# Substitutions in a minibinder against a GNAT family N-acetyltransferase

Target, a GNAT family N-acetyltransferase from Paenibacillaceae (possibly one domain of the protein): MNMIQEGNAFLIKEGDEVVGEVTFRMAGDKTLVLDHTFVAPEKRGQKLAEDLIRRVVEYARETNRKVVPACSYADAQFRRHKEYADVWER

Starting design, an 87-residue minibinder: MRIEELVRILEREKRELEREWRRHVRRKREAGEPVTDEMDDAYHLLVANIDYHIDLGREGRISAEKLAYRVEKLREVKREIVRAMRQ

This is the structural model for those sequences.
């Protein structure tokens, strides 16, 4: 599955359909506020959702930023994944 | 159905889901059992999806027809997750 960046979002598409999306906002020059995670309900895509969060974490590392996980799923992922601690802004 | 009503349905579904989640967590704690990662992910992803659609509705970024479809799909997922919580 191809993941594409469009502005302040990462998208997963199947054909022309967006089946996964994570969005963020810039808060100053050092912080990403991760504010929405969506996976098409009929897909039940825990894998897709995990991949989306990981991509935001990778983007934060690439750009020397921290992440505020402001959606329920992102917050749960940061709590569970100790490897995200380097970018976690609580 | 109007977008405002669909948003109110999602808000009600979210409150019910949160109540069921608190009961599930309590039952697991009382039984000395952990909440599984699978259930935790399913719950929090559903909450995130509901919040996403509430925001789309409030911001006028989704048609009433598409939001109605998404509400029905989210309710189906909620019923399945709540059923699994109760097992």
């Amino acid at each position: 599955m191809n993941m594409i960046q469009e502005g302040n979002a990462f998208l997963i598409k199947e054909g022309d359909e967006v089946v996964g999306e994570v969005t963020f906002r810039m808060a100053g020059d050092k912080t990403l506020v991760l504010d929405h995670t969506f996976v098409a309900p009929e897909k039940r895509g825990q894998k897709l959702a995990e991949d989306l969060i990981r991509r935001v974490v990778e983007y934060a590392r690439e750009t020397n930023r921290k992440v505020v996980p402001a959606c329920s799923y992102a917050d749960a992922q940061f709590r569970r994944h100790k490897e995200y601690a380097d970018v976690w802004e609580r | 159905m109007r977008i405002e009503e669909l948003v109110r349905i999602l808000e009600r579904e979210k409150r019910e889901l949160e109540r069921e989640w608190r009961r599930h967590v309590r039952r697991k704690r009382e039984a000395g059992e952990p909440v599984t990662d699978e259930m935790d992910d399913a719950y929090h992803l559903l909450v995130a999806n509901i919040d996403y659609h509430i925001d789309l509705g409030r911001e006028g970024r989704i048609s009433a027809e598409k939001l109605a479809y998404r509400v029905e799909k989210l309710r189906e997922v909620k019923r399945e997750i709540v059923r699994a919580m109760r097992q």

The site combined target strands bearing Glu21, His36 and Phe38, a loop bearing Pro41 and Arg44, and a helical stretch from Ser72 to Arg80. The binder's second helix lay across the helical stretch and the strands, while its third reached Phe38 and the loop. Nothing was tested in the laboratory, and all structures and effects on binding were computed. Each trial altered the working design, the best one up to that point.

## 1. Asp37 to Glu and Glu80 to Asp

Exchanging binder Asp37 for Glu and Glu80 for Asp left predicted binding about the same. Glu37 still lay against target Arg80 but lost the salt bridge, whereas the binder's shorter Asp80 kept its bridge to target Arg44. Neither substitution was retained.

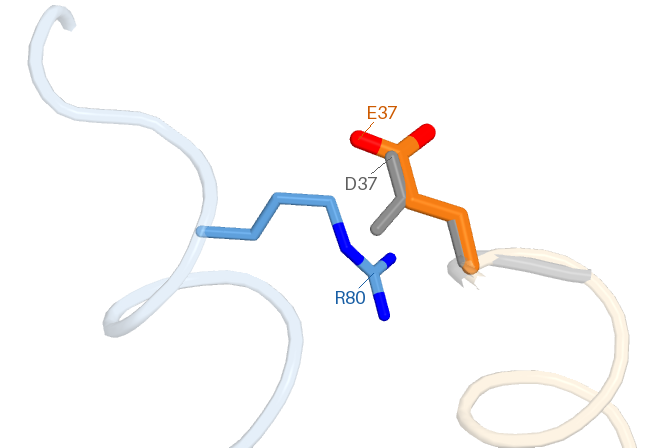
Asp37 to Glu beside target Arg80, with the old side chain gray, the new one orange and the target blue. Throughout, dashed lines are the polar contacts of just the one model drawn; the text goes by what most predictions agree on, which may be fewer bonds.

## 2. Asp37 to His

Predicted binding barely moved when binder Asp37 became His. The ring touched target Arg80 without forming a salt bridge, suggesting that this charge pair was dispensable. The working design kept Asp37.

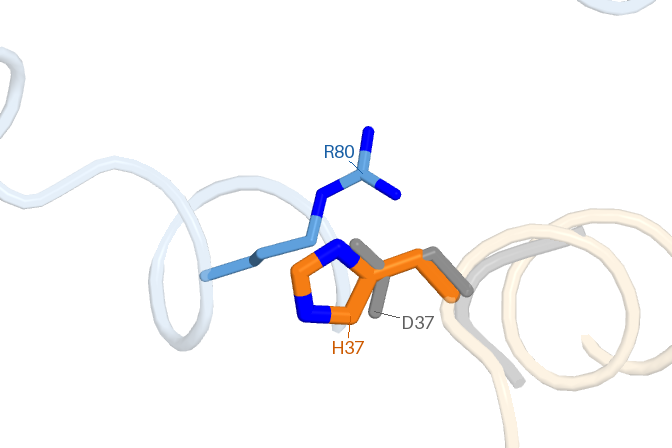
Asp37 to His, shown with target Arg80.

## 3. Glu38 to Val

Changing binder Glu38 to Val made no appreciable difference to predicted binding. A backbone hydrogen bond with target Gln46 gave way to a glancing contact, so this position probably contributed little. Val38 was not adopted.

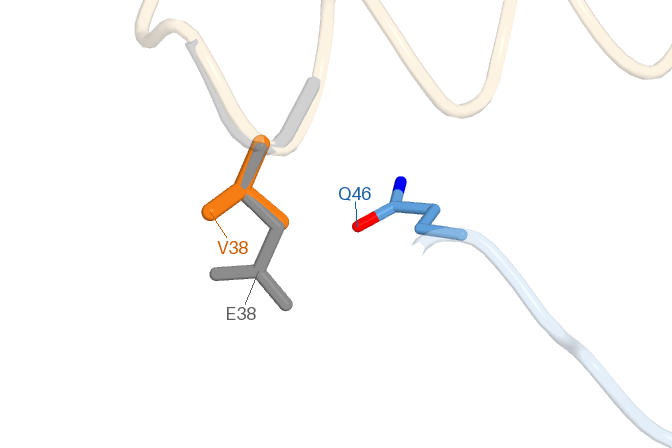
Glu38 to Val next to target Gln46.

## 4. His44 to Asn and Leu45 to Ser

With binder His44 changed to Asn and Leu45 to Ser, predicted binding was far weaker, and the pair was discarded. Asn44 preserved the contacts with target Tyr73 and Ala76 and made a backbone hydrogen bond with Ser72. Ser45 still met target Tyr73 but, unlike leucine, did not reach Ala49. A small polar side chain may have covered this hydrophobic patch poorly, although the two effects were not separated.

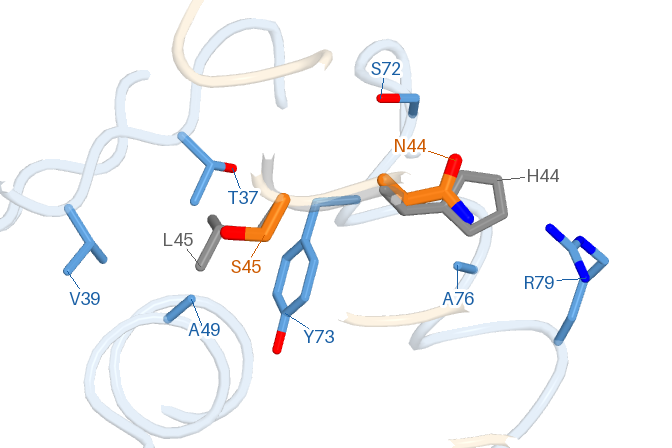
His44 to Asn and Leu45 to Ser among target residues including Ala49, Ser72, Tyr73 and Ala76.

## 5. Asp37 to Asn

Asn in place of binder Asp37 gave essentially unchanged predicted binding and was not kept. Like Glu and His, it contacted target Arg80 without a salt bridge. Binder Asp40 and Asp41 also paired with that arginine, which may explain the tolerance.

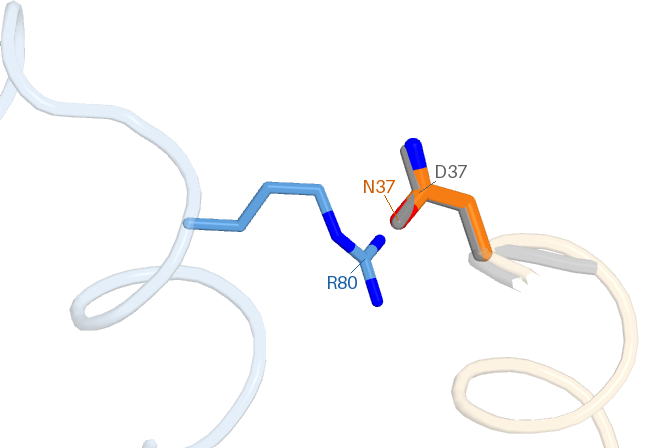
Asp37 to Asn alongside target Arg80.

## 6. Arg70 to Tyr

Predicted binding became stronger on changing binder Arg70 to Tyr, which entered the working design. Arginine had rested on target Phe38, and tyrosine reached Pro41 as well. Elsewhere, binder Tyr52 and Asp55 gained packing against target Glu21 and His36, respectively, and binder Val77 shifted from target Pro41 to Arg44. An uncharged ring plausibly suited this nonpolar surface better than a flexible, charged chain.

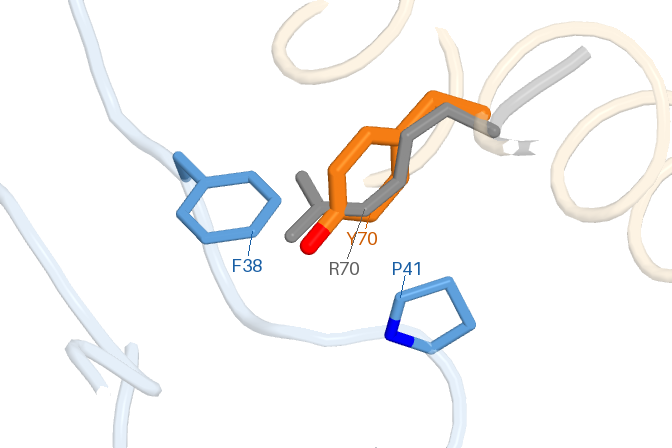
Arg70 to Tyr with target Phe38 and Pro41.

## 7. Asp55 to Glu

Lengthening binder Asp55 to Glu made predicted binding weaker. Glutamate remained against target His36 but lost the hydrogen bond to it. Because the charge was unchanged, the shorter side chain probably fitted better. Asp55 stayed.

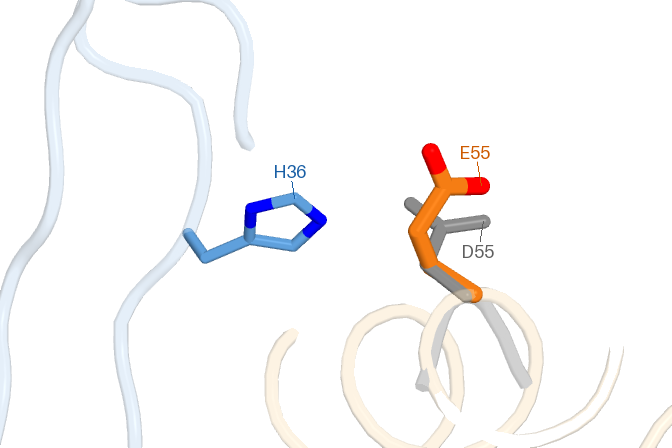
Asp55 to Glu beside target His36.

## 8. Tyr52 to Trp and Lys73 to Arg

Together, the binder substitutions Tyr52 to Trp and Lys73 to Arg gave much weaker predicted binding and were dropped. Tryptophan extended to target Thr23 but lacked tyrosine's hydrogen bond to Glu21. Arg73 settled against target Pro41, which lysine had only grazed. The salt bridge from binder Glu80 to target Arg44 disappeared, as did packing by binder Asp55 and Val77. The bulkier ring may have displaced the binder, but neither substitution was tried alone.

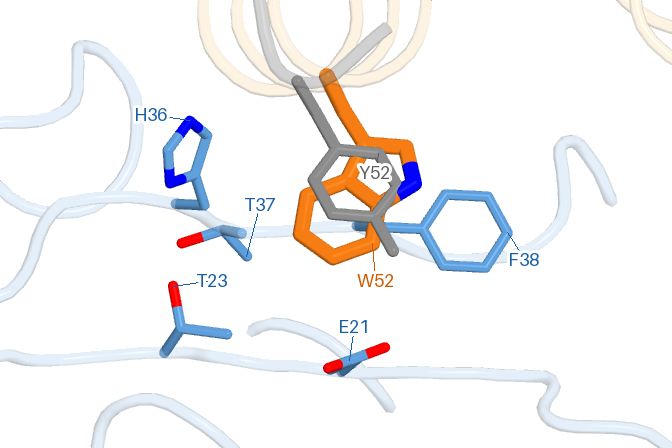
Tyr52 to Trp with target Glu21, Thr23, His36, Thr37 and Phe38.

## 9. Ala48 to Pro and Tyr52 to Phe

Predicted binding was far weaker after binder Ala48 became Pro and Tyr52 became Phe, so the working design stood. The variant could not be placed reliably on the target, leaving no new contacts to interpret. Ala48 had sat within the second helix, just brushing target Thr37, Cys71, Ser72 and Tyr73. Proline lacks a backbone amide hydrogen and may have distorted that helix.

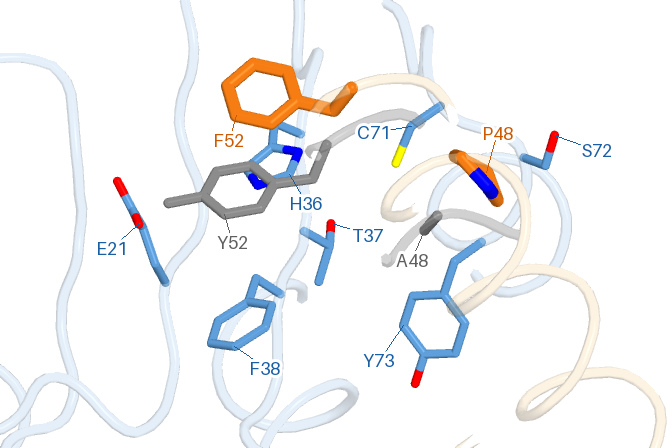
Ala48 to Pro and Tyr52 to Phe, with target residues including Glu21, Phe38, Ser72 and Tyr73.

## 10. Glu80 to Ala

Trimming binder Glu80 to Ala led to weaker predicted binding and was not carried forward. The salt bridge to target Arg44 vanished, and alanine found no lasting contact. Binder Val77 and Asp55 also lost packing. Since Asp had been tolerated in trial 1, negative charge seemed to matter more here than length.

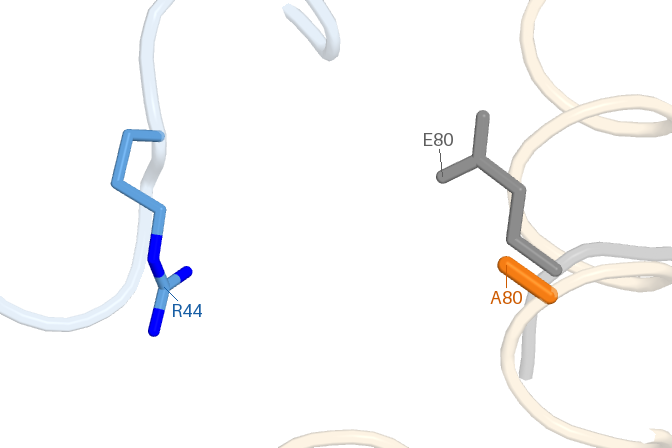
Glu80 to Ala near target Arg44.

## 11. Ala48 to Ser and His53 to Phe

Changing binder Ala48 to Ser and His53 to Phe produced stronger predicted binding, and both joined the working design. Where alanine had scarcely met the target, serine lay against Thr37 and hydrogen-bonded to the backbone of Ser72 and Tyr73. Phe53 contacted target Phe38, as histidine had, but with a more hydrophobic ring. The new hydrogen bonds, the nonpolar packing or both could account for the gain.

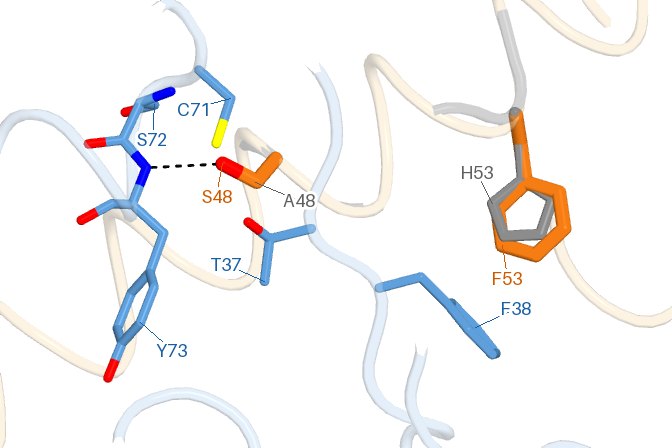
Ala48 to Ser and His53 to Phe with target Thr37, Phe38, Cys71, Ser72 and Tyr73.

## 12. Tyr52 to Phe and Tyr70 to His

Predicted binding held roughly steady with binder Tyr52 changed to Phe and Tyr70 to His, and both tyrosines were kept. Phe52 maintained the packing against target Glu21, His36 and Phe38 without the hydrogen bond to Glu21. His70 lost the contacts with target Phe38 and Pro41, although binder Val77 regained Pro41. The Tyr52 hydroxyl therefore appeared dispensable, pointing to proline as the likelier problem in trial 9. The gain in trial 6 may also have owed more to removing arginine than to tyrosine's own contacts.

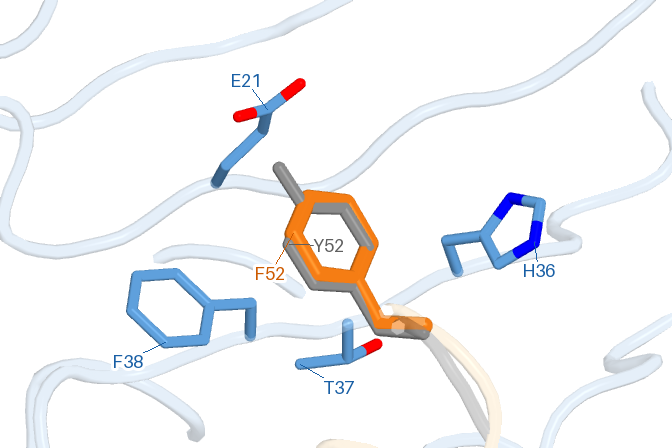
Tyr52 to Phe beside target Glu21, His36, Thr37 and Phe38.

## 13. Leu45 to Phe and Phe53 to Met

When binder Leu45 became Phe and Phe53 became Met, predicted binding was weaker, and neither was retained. Phe45 added target Gly45 to leucine's contacts with Val39, Ala49 and Tyr73, while Met53 still touched target Phe38. However, binder Asp41 and His44 stopped packing against target Tyr73, even as His44 gained a hydrogen bond to target Arg79. Crowding at position 45 and loss of the ring at 53 were both possible causes.

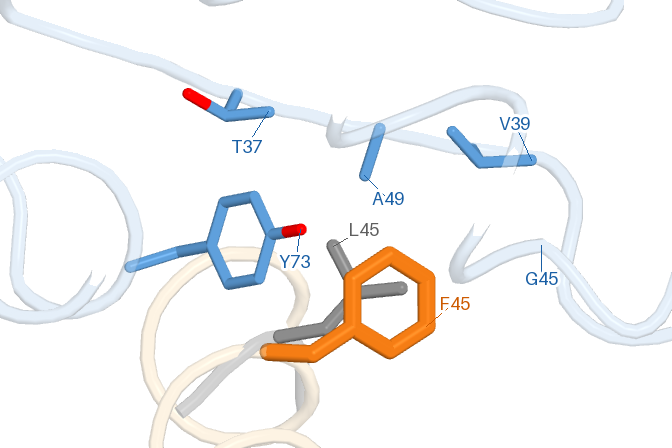
Leu45 to Phe among target Thr37, Val39, Gly45, Ala49 and Tyr73.

## 14. Phe53 to Asp

Replacing binder Phe53 with Asp made predicted binding much weaker. Aspartate hardly reached target Phe38, and binder Asp55 lost its packing against target His36. A short, charged group was presumably a poor partner for an aromatic surface that His, Phe and Met had all covered. Phe53 remained.

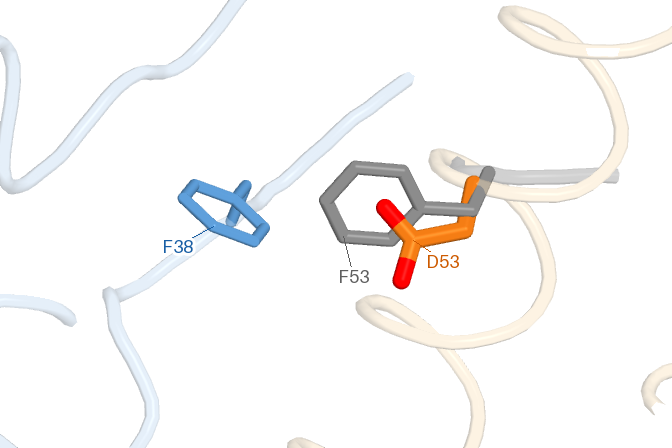
Phe53 to Asp next to target Phe38.

## 15. Val47 to Leu and Glu80 to Met

The binder substitutions Val47 to Leu and Glu80 to Met yielded weaker predicted binding and were set aside. Leucine met target Ser72 just as valine had, but methionine made no stable contact to replace the salt bridge with target Arg44. This echoed trial 10, although a cost from Leu47 could not be excluded.

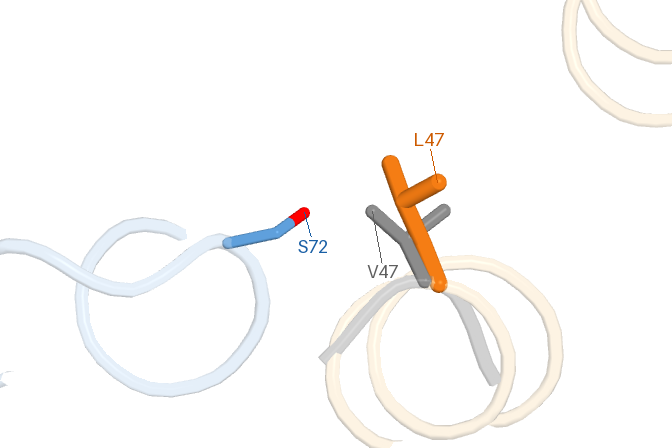
Val47 to Leu with target Ser72.

## 16. Asp55 to Gln and Lys73 to Gln

Predicted binding was weaker with Gln replacing both binder Asp55 and Lys73, and the working design was unchanged. Gln55 kept the hydrogen bond and packing with target His36, and Gln73 still lay against target Pro41, so the contacts did not explain the result. Extra length at position 55, or the loss of either charge, may have contributed.

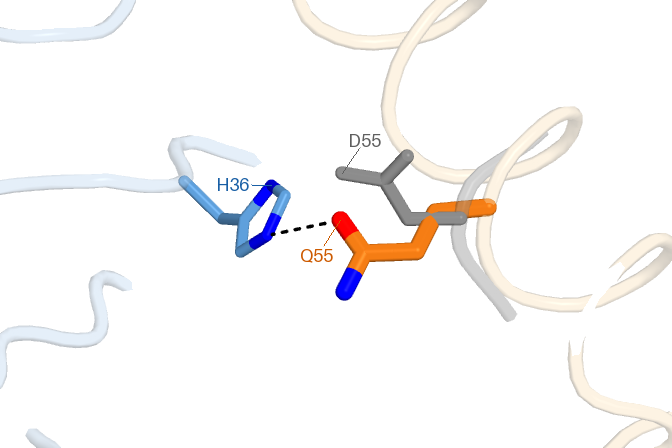
Asp55 to Gln alongside target His36.

## The final design and the target's preferences

The best design carried Ala48 to Ser, His53 to Phe and Arg70 to Tyr. Its predicted binding was far stronger than that of the starting design, and its interface was modelled with confidence.

Final sequence: MRIEELVRILEREKRELEREWRRHVRRKREAGEPVTDEMDDAYHLLVSNIDYFIDLGREGRISAEKLAYYVEKLREVKREIVRAMRQ

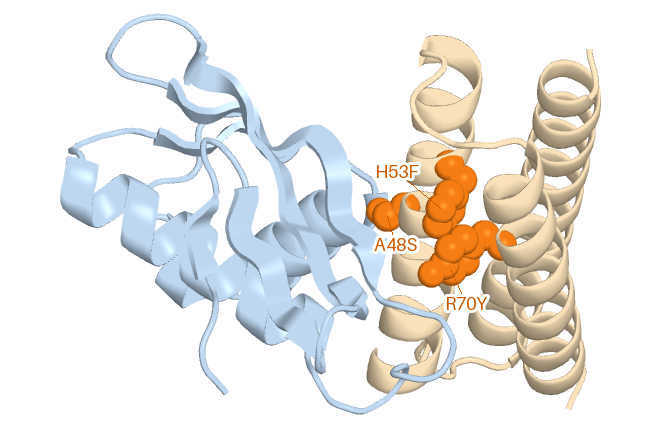
The whole final complex, with the target pale blue, the binder pale orange and the side chains that differ from the start as orange spheres.

The predictions favored a binder whose second helix carried most of the interface, with rings at positions 52 and 53 against target Phe38 and, on the third helix, Tyr rather than Arg at 70. Ser48, which reached the backbone of target Ser72 and Tyr73, was favored jointly with Phe53. Binder position 55 did best with a short Asp facing target His36, and position 80 with an acid facing target Arg44. Paired substitutions also suggested keeping Leu45 against target Ala49 and Tyr73, whereas binder positions 37 and 38 tolerated every replacement tried.

The clearest things to avoid in the binder were Asp at 53, a longer side chain at 55 and loss of the acid at 80. On the less direct evidence of paired changes, the predictions also disfavored Pro at 48, Trp at 52, and either a small polar or a bulky aromatic residue at 45.